User: Which surface of this bacterial XRE family transcriptional regulator does my antibody Fv cover?

Target: MANILGEKIRKLRKEKGLTLDKLADLTGSSKSYIWELENKNPPRPSAEKLAKIAEQLETTIEFLLDEGDELSQEDAADARFYRQYRKMDSATKAKVRQIIKLWDEDT

Starting Fv: VH: QVQLVQSGAEVKKPGASVKVSCKASGYNFTSYYMHWVRQAPGQGLEWMGRIWPRDGETKYAPRLQDRVTMTRDTSTSTVYMELSSLRSEDTAVYYCARLDSDQMDYWGQGTTVTVSS VL: DVVMTQSPLSLPVTLGQPASISCKSSQSFQEDDYLDNLNWFQQRPGQSPRRLIYWASLRASGVPDRFSGSGSGTDFTLKISRVEAEDVGVYYCMQELNGISTFGQGTRLEIK

A model of the two together, with the target as the first chain:
Amino acid sequence: MANILGEKIRKLRKEKGLTLDKLADLTGSSKSYIWELENKNPPRPSAEKLAKIAEQLETTIEFLLDEGDELSQEDAADARFYRQYRKMDSATKAKVRQIIKLWDEDT
Amino acid sequence: QVQLVQSGAEVKKPGASVKVSCKASGYNFTSYYMHWVRQAPGQGLEWMGRIWPRDGETKYAPRLQDRVTMTRDTSTSTVYMELSSLRSEDTAVYYCARLDSDQMDYWGQGTTVTVSS
Amino acid sequence: DVVMTQSPLSLPVTLGQPASISCKSSQSFQEDDYLDNLNWFQQRPGQSPRRLIYWASLRASGVPDRFSGSGSGTDFTLKISRVEAEDVGVYYCMQELNGISTFGQGTRLEIK
């Protein structure tokens, strides 16, 4: 059976121009752990470890764990943006809305 | 056809600084670590540190961290290693190397630095 | 600091005979119960080093299969099943922990 999680991690890592060494450094993981995750079928990593990997690869845990084609990389990035937006205070949200309004006026 | 080409030999006095360059070609410079390793005459290898060329983030060997600085210039695909407050025991051949674990290793030709009064 | 200790420091070997080099670390560097980040390098006379083994037991590209690595935790071994004249040189182990690498002191392999 294909290692869908590992294949996604490898693809995204290479798209970001990262070696295994660099991804391990960024996530506080050992190099051999990242290699095993990409190339073998280890037990799924903890939610904490997946969150660090998803952050560095600019994607979501949901996308990494998706075994089907329901969620594209682009849709995952939109979901991440929305979660960050929801955490913002009212003043910051207002600034973000203003920036979006300016982009729409320029298009 | 990956190549790492280093600057030429240097002769320095104690207390001076030296800056060795390493020009990379044949691969995407900002996607691999660059390491520096030195070897004193008749001695073993000593790892000095590494740099991530994309953002310049470094890690150094604890014994050298107060004297070594690694930088890069992405426009010329060149990494620099500067060692300050030179001592006679810093006489060595200095290598740059690409050593990422899942990749073929590549080494520069070495740069001899001689520190003598 | 992790200290890597190699033995023997000098290894005279008859051509065609096996050779074995030990590398011991002062502390474990395995974080996740996966492969150890232990490398073996060869430096032939007058040349830059080259990697032979990574993750304790995997041969690097282009390395002859007479070279093999084994071990885990703190004890590692490089073996050459049949020494050839081109194998003369110095062999180094290297480990990494938290982005900091350390070489052993080297083992000089000579033909007697």
């Amino acid at each position: 059976m294909a290692n869908i999680l590992g294949e996604k991690i490898r693809k995204l890592r290479k798209e970001k121009g990262l070696t295994l060494d660099k991804l391990a450094d960024l996530t506080g993981s050992s190099k051999s752990y990242i290699w095993e995750l990409e190339n073998k079928n280890p037990p799924r990593p903890s939610a904490e470890k997946l969150a660090k990997i998803a952050e560095q690869l600019e994607t979501t845990i949901e996308f990494l764990l998706d075994e089907g084609d329901e969620l594209s990389q682009e849709d995952a990035a939109d979901a991440r943006f929305y979660r960050q937006y929801r955490k913002m205070d009212s003043a910051t949200k207002a600034k973000v809305r203003q920036i979006i309004k300016l982009w729409d006026e320029d298009t | 056809q990956v190549q790492l080409v280093q600057s030429g030999a240097e002769v320095k006095k104690p207390g001076a600084s030296v800056k060795v360059s390493c020009k990379a070609s044949g691969y995407n410079f900002t996607s691999y670590y660059m390491h520096w390793v030195r070897q004193a005459p008749g001695q073993g290898l000593e790892w000095m540190g590494r740099i991530w060329p994309r953002d310049g983030e470094t890690k150094y060997a604890p014994r050298l961290q107060d004297r070594v600085t690694m930088t890069r210039d992405t426009s010329t695909s060149t990494v620099y290693m500067e060692l300050s407050s030179l001592r006679s025991e810093d006489t060595a051949v200095y290598y740059c190397a690409r050593l990422d674990s899942d990749q073929m290793d590549y080494w520069g030709q070495g740069t001899t630095v001689t520190v003598s009064s | 600091d992790v200290v890597m200790t190699q033995s023997p420091l000098s290894l005279p070997v008859t051509l065609g005979q096996p050779a074995s080099i030990s590398c011991k670390s002062s502390q474990s560097f395995q974080e996740d119960d996966y492969l150890d980040n232990l490398n073996w390098f060869q430096q032939r006379p007058g040349q830059s080093p080259r990697r032979l083994i990574y993750w304790a037991s995997l041969r690097a590209s282009g390395v002859p299969d007479r070279f093999s690595g084994s071990g885990s935790g703190t004890d590692f071994t490089l073996k050459i099943s049949r020494v050839e004249a081109e194998d003369v040189g110095v062999y180094y182990c290297m480990q990494e922990l938290n982005g900091i690498s350390t070489f052993g002191q080297g083992t000089r392999l000579e033909i007697k």

Advisor: It covers a charged, largely helical patch, mainly between target K16 and E36. VH sits over T19, D21, K22 and D25, and VL over K31, S32, Y33 and W35. All structures and outcomes here are computed, not measured. Binder residues carry VH or VL, while unmarked ones are the target's. Numbering is sequential along each chain.

User: Where does the mutant with VH T30H, VH D102K and VL Y34Q stand against the start?

Advisor: Far behind in predicted binding, with no reliable pose. VH D102 originally rests against L20, and VL Y34 against Y33 and E36, while VH T30 only grazes G17. Lysine might suit nearby D21, but any benefit may be outweighed by lost packing.

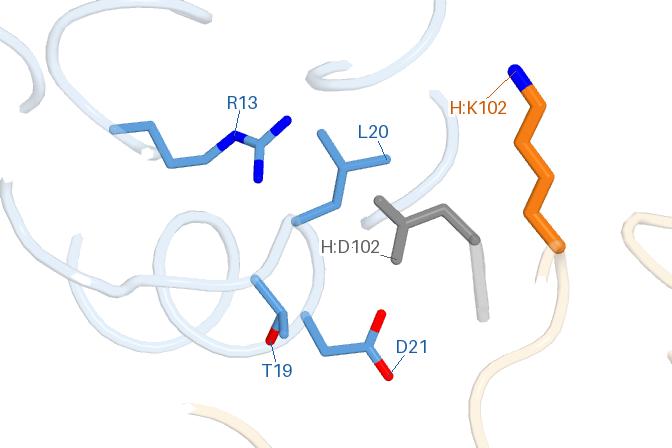
VH D102K overlaid on the earlier pose near target L20 and D21, with the old side chain gray, the new orange and target residues blue. Each close-up shows one of several predicted models, with close polar atoms joined by dashes; the text goes by what most predictions agree on, which may be fewer bonds.

User: How would the binder fare with VH R54Y, VH S101K and VL W55H?

Advisor: Likely far worse, with no dependable placement. The original VH R54 hydrogen-bonds to the K16 and G17 backbone, VH S101 bonds to D21 and K31, and VL W55 covers K31, S32 and W35. All change together, so none can be blamed alone.

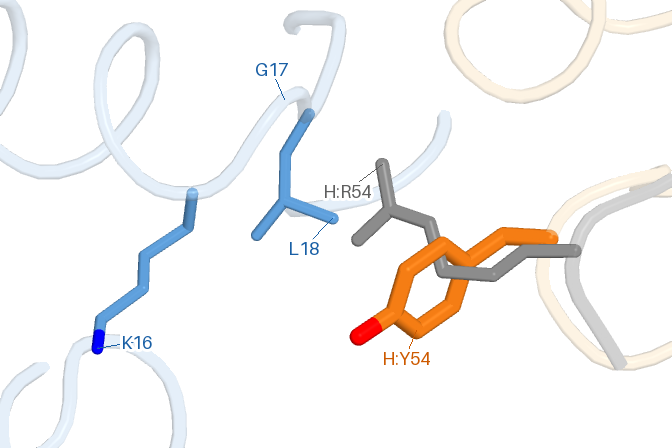
VH R54Y overlaid on the earlier pose near target K16, G17 and L18.

User: Should we expect improvement from VH D100N, VL Y34K and VL L35R?

Advisor: No, expect a steep decline and an uncertain pose. VH D100 hydrogen-bonds to T19, while VL Y34 and VL L35 lie against Y33 and W35 respectively. Flexible, charged side chains may cover those aromatic rings poorly.

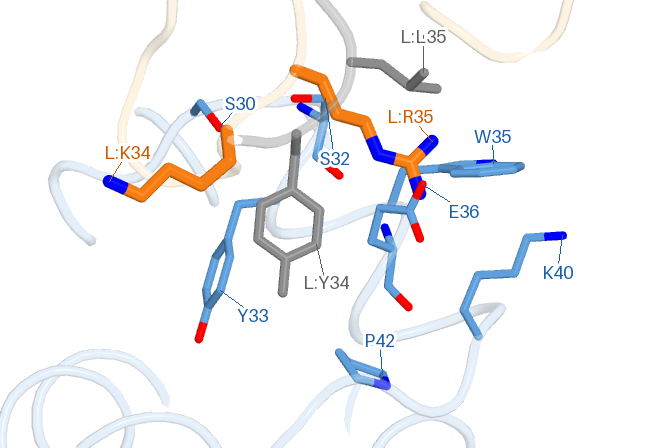
VL L35R and VL Y34K overlaid on the earlier pose near target Y33, W35 and E36.

User: Does combining VH S31Y, VH D102T and VL E31T sacrifice binding strength?

Advisor: Yes, predicted strength falls sharply, and no clear pose emerges. Tyrosine may crowd G17 where little VH S31 fits, and threonine may alter VH D102's fit against L20. VL E31 only brushes S29 and S30.

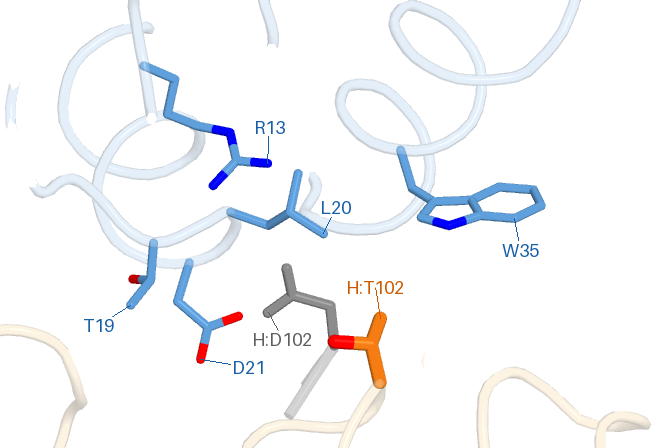
VH D102T near target T19, L20 and D21.

User: Evaluate the effect of VH S31I, VH L99I and VH S101D on affinity.

Advisor: Predicted affinity decreases greatly, leaving the placement unresolved. Aspartate would put a negative charge where VH S101 hydrogen-bonds to acidic D21, a plausible cause. However, VH S31's packing on G17 and VH L99's faint contact with D21 may also suffer.

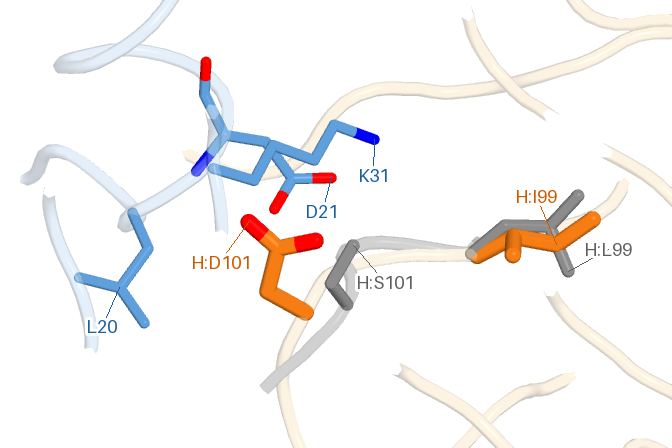
VH S101D and VH L99I overlaid on the earlier pose near target L20, D21 and K31.

User: Is binding gained or reduced with VH D100E and VL L35V?

Advisor: Gained in the prediction, making this mutant the current lead. VH E100 keeps the hydrogen bond to T19 and still lies against like-charged D21. VL V35 retains the backbone bond to S32 and the contact with W35, and adds packing on S32, while VH S101 loses its bond to K31. The longer acid or the more compact hydrophobe may fit better.

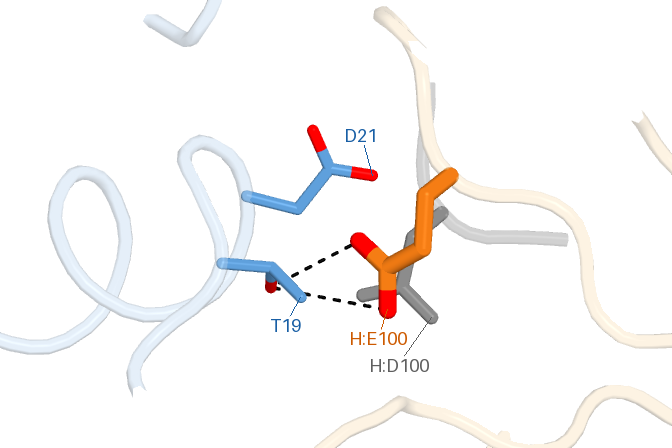
VH D100E beside target T19 and D21.

User: Where does VH S31E with VH S101N stand against the current lead?

Advisor: Far behind as modelled, without a trustworthy pose. VH S31 sits against G17, and VH S101 holds D21 through both backbone and side chain. These close approaches may leave little room for anything larger than serine.

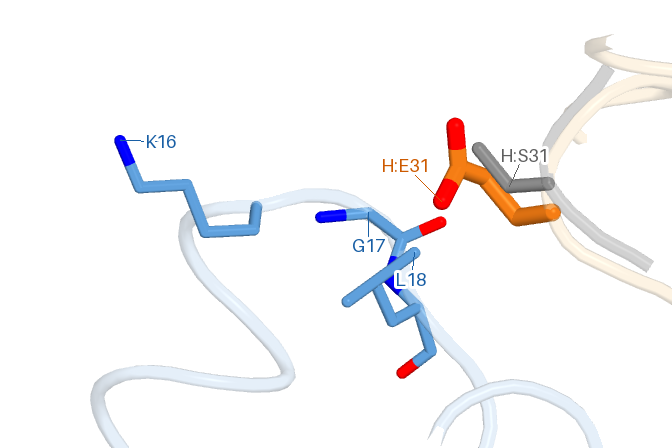
VH S31E overlaid on the earlier pose near target K16, G17 and L18.

User: Were the binder to carry VH D102G and VL Y34G, how would it fare?

Advisor: Likely much worse, and its position is uncertain. In the current lead, VH D102 only skims L20 and W35, whereas VL Y34 lies against Y33 and E36. The glycines remove that ring and may loosen both loops.

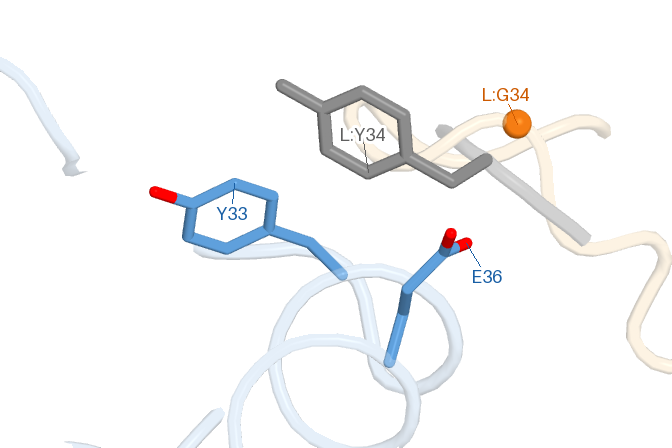
VL Y34G overlaid on the earlier pose near target Y33 and E36.

User: If we introduce VH Y33F, VH E100M and VL E96D, should the binder improve?

Advisor: No, expect a large decline, with no settled pose. VH Y33 loses its hydroxyl beside D21 and K22, and methionine is a poor substitute for VH E100's hydrogen bond to T19. VL E96D shortens the acid paired with K31. Lost polar contacts are a possible explanation.

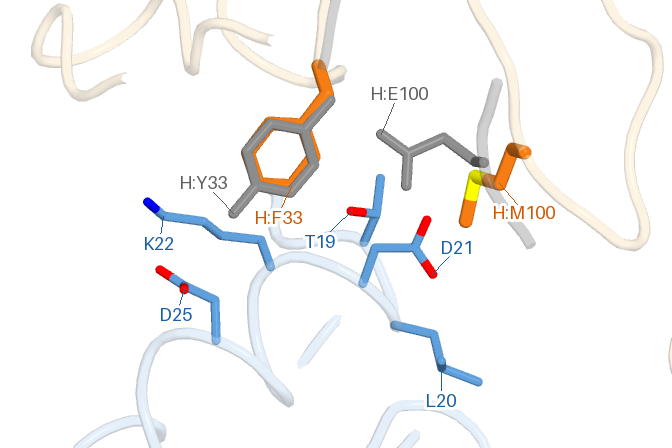
VH Y33F and VH E100M overlaid on the earlier pose near target T19, D21, K22 and D25.

User: Do VL E31D, VL D33N and VL E96D cost binding strength?

Advisor: No, predicted strength improves, and this becomes the current lead. Unlike the glutamate before it, VL D31 engages steadily, touching S29 and S30, bonding to the S30 backbone and forming a salt bridge with K49. VL F29 also reaches S30. VL D96 keeps the K31 bridge, suggesting that the previous mutant suffers mainly from its VH mutations.

In exchange, VL N33 gives up bonds to S30 and S32, VL D32 its K49 bridge, and VL V35 its S32 bond, while VH D102 nears like-charged D21.

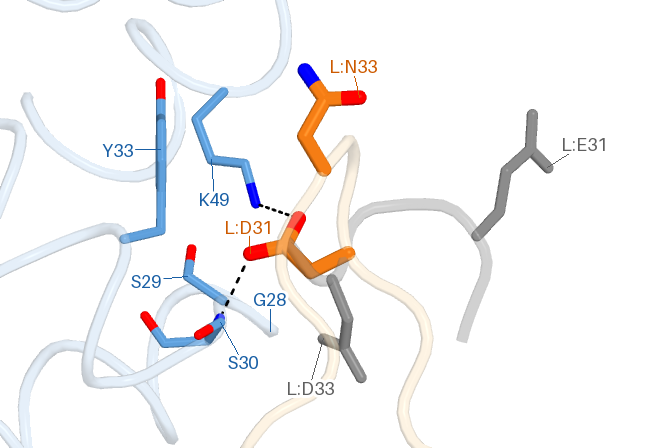
VL E31D and VL D33N near target S29, S30 and K49, with the old binder overlaid on the new pose.

User: What do VH N28T, VH M104E and VL G99E do to affinity?

Advisor: Computed affinity increases, so all three join the current lead. Neither VH position touches the target steadily, before or after. VL E99 packs against D25, which glycine hardly reaches, but brings like charges together, and VL D31 loses its S30 contacts. The contacts don't readily explain this gain.

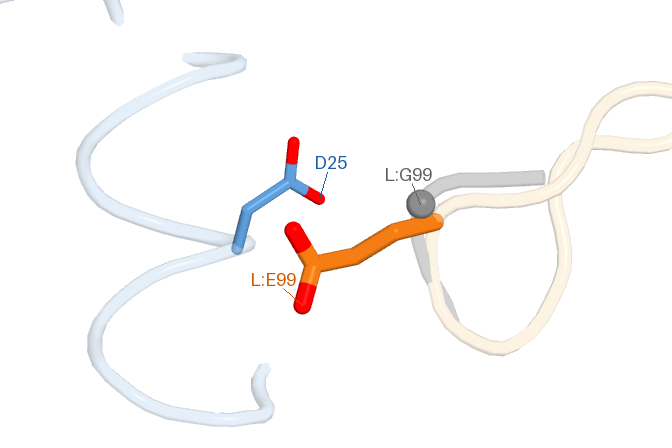
VL G99E beside target D25.

User: Is binding gained or reduced with VH E57D and VL E99S?

Advisor: Neither: predicted binding is about the same, so the current lead stays. VH D57 preserves the salt bridge with K22. VL S99 trades packing and likely repulsion at D25 for a hydrogen bond, while VL F29 and VL D31 gain contacts around S29 and S30, with no net benefit.

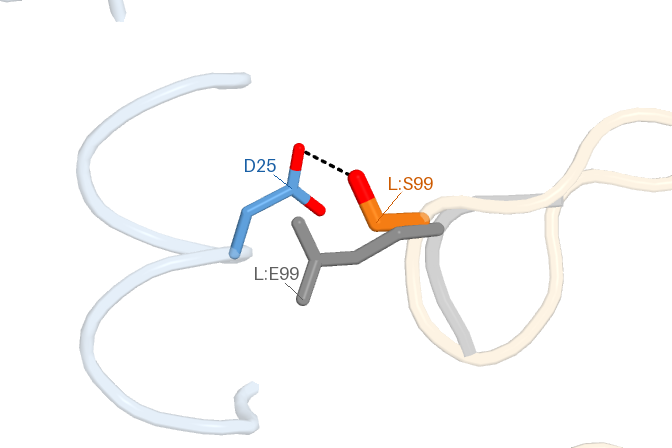
VL E99S beside target D25.

User: Where does a mutant with VH D102V, VL D32S and VL N37D stand?

Advisor: Far behind the current lead in the prediction, with no credible pose. VH D102 rests on L20 and VL N37 on K31, while VL D32 is peripheral. An acid near K31 looks attractive, so simple charge pairing doesn't explain the loss.

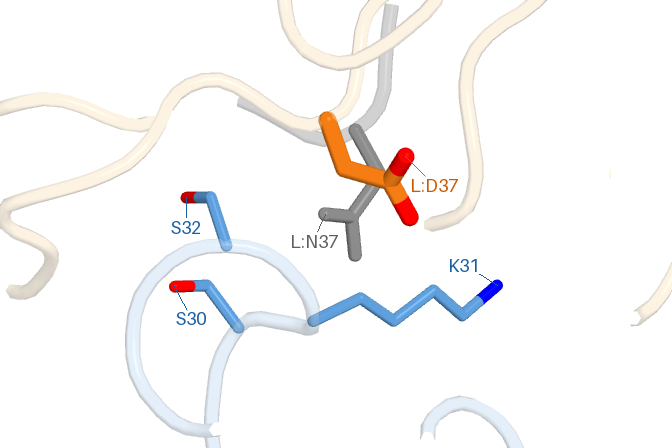
VL N37D overlaid on the earlier pose near target S30, K31 and S32.

User: How would VH W52Q, VH S101W and VL W55L fare?

Advisor: Likely far worse, with the binder's placement in doubt. VH W52 spreads over L18 and K22, and VL W55 over K31, S32 and W35. Smaller replacements probably cover less surface, while tryptophan may not fit where VH S101 meets D21.

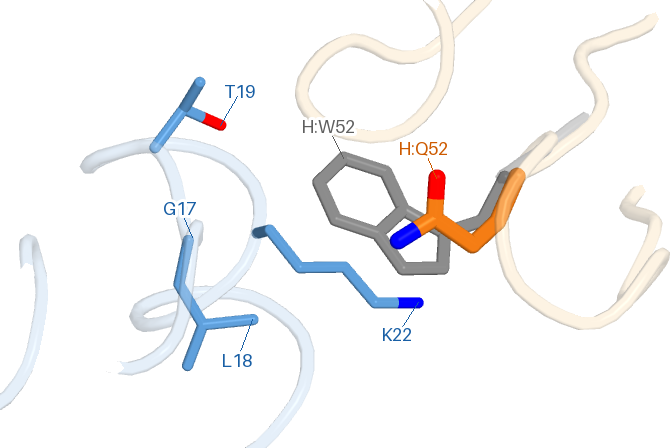
VH W52Q overlaid on the earlier pose near target L18 and K22.

User: Should we expect a better binder from VH W52D, VH S101R and VL V35G?

Advisor: No, expect a severe decline and no firm pose. Aspartate could in principle pair with K22, and arginine with D21, but they replace VH W52's broad ring and VH S101's compact hydrogen bonding. Glycine may also loosen the VL V35 backbone, which bonds to S32 again in the current lead.

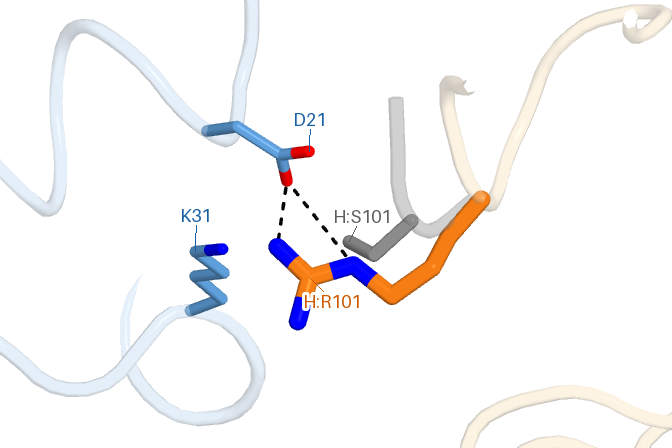
VH S101R near target D21 and K31.

User: Does VH Y32L with VL D31E sacrifice strength?

Advisor: Yes, a great deal of predicted strength. Leucine scarcely reaches T19, where VH Y32 packs, and VH S31 loses contact with G17, although VH W52 gains T19. Neither acid at VL position 31 now makes steady contact. The missing ring is therefore a plausible cause, though not an isolated one.

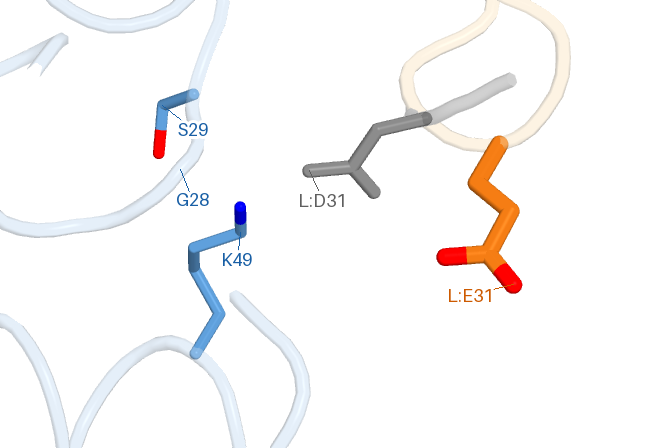
VL D31E near target G28, S29 and K49.

User: Evaluate how VH W52L, VH S101W and VL Y34I affect affinity.

Advisor: Modelled affinity drops steeply, with no convincing pose. Aliphatic side chains replace VH W52 on L18 and K22, and VL Y34 on Y33 and E36. They may not reproduce those flat surfaces, and VH S101's hydroxyl bond to D21 goes too.

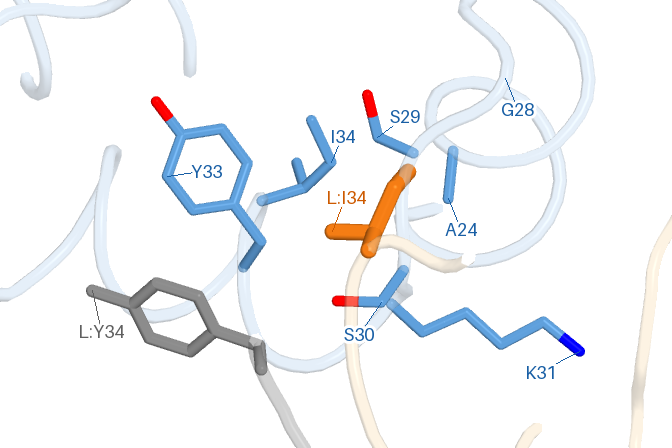
VL Y34I overlaid on the earlier pose near target S30, K31 and Y33.

User: Is binding gained or reduced with VH E57D, VH E100D and VL E99S?

Advisor: Reduced in the prediction, so the current lead stays. VH D57 keeps the K22 bridge and VL S99 bonds to D25. That pair is about neutral by itself, which points to VH E100D. Yet VH D100 keeps the T19 bond and adds one to the D21 backbone, and other polar contacts appear. VL F29 does leave S30, but the contacts offer no clear explanation.

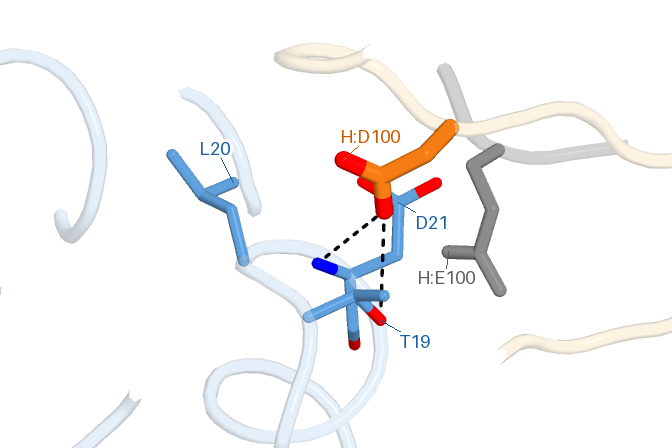
VH E100D near target T19, L20 and D21.

User: Which design is best overall?

Advisor: The current lead, predicted to bind far better than the start: VH: QVQLVQSGAEVKKPGASVKVSCKASGYTFTSYYMHWVRQAPGQGLEWMGRIWPRDGETKYAPRLQDRVTMTRDTSTSTVYMELSSLRSEDTAVYYCARLESDQEDYWGQGTTVTVSS VL: DVVMTQSPLSLPVTLGQPASISCKSSQSFQDDNYVDNLNWFQQRPGQSPRRLIYWASLRASGVPDRFSGSGSGTDFTLKISRVEAEDVGVYYCMQDLNEISTFGQGTRLEIK

It carries VH N28T, VH D100E and VH M104E, with VL E31D, VL D33N, VL L35V, VL E96D and VL G99E. Its interface is modelled with confidence.

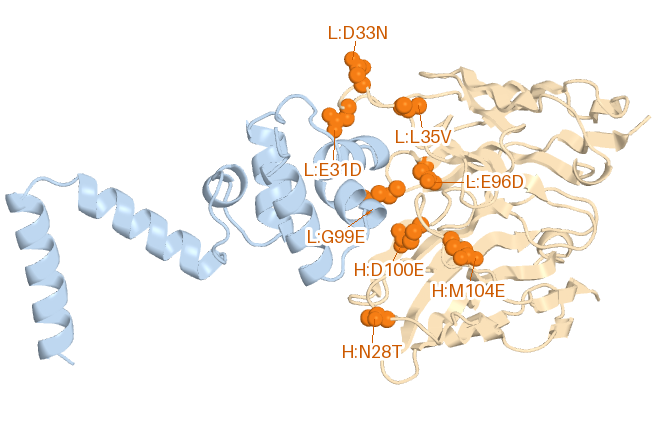
The final complex, with the target pale blue, the binder pale orange and side chains that differ from the start as orange spheres.

User: What does this target want from a binder?

Advisor: The predictions favor a polar centre, with small VH S101 hydrogen-bonding to D21 and glutamate at VH 100 bonding to T19. Around it they favor aromatic rings: VH Y32 on T19, VH Y33 on D21, K22 and D25, VH W52 on L18 and K22, VL Y34 on Y33 and E36, and VL W55 on K31, S32 and W35. Acids of either length at VH 57 and VL 96 pair with K22 and K31 respectively. VH R54 holds the K16 and G17 backbone, VH D102 rests on L20, and compact VL V35 bonds through its backbone to S32.

They disfavor enlarging VH S31 or VH S101, replacing VH D102, or stripping away the aromatic rings, although each of those warnings comes from mutations made in combination.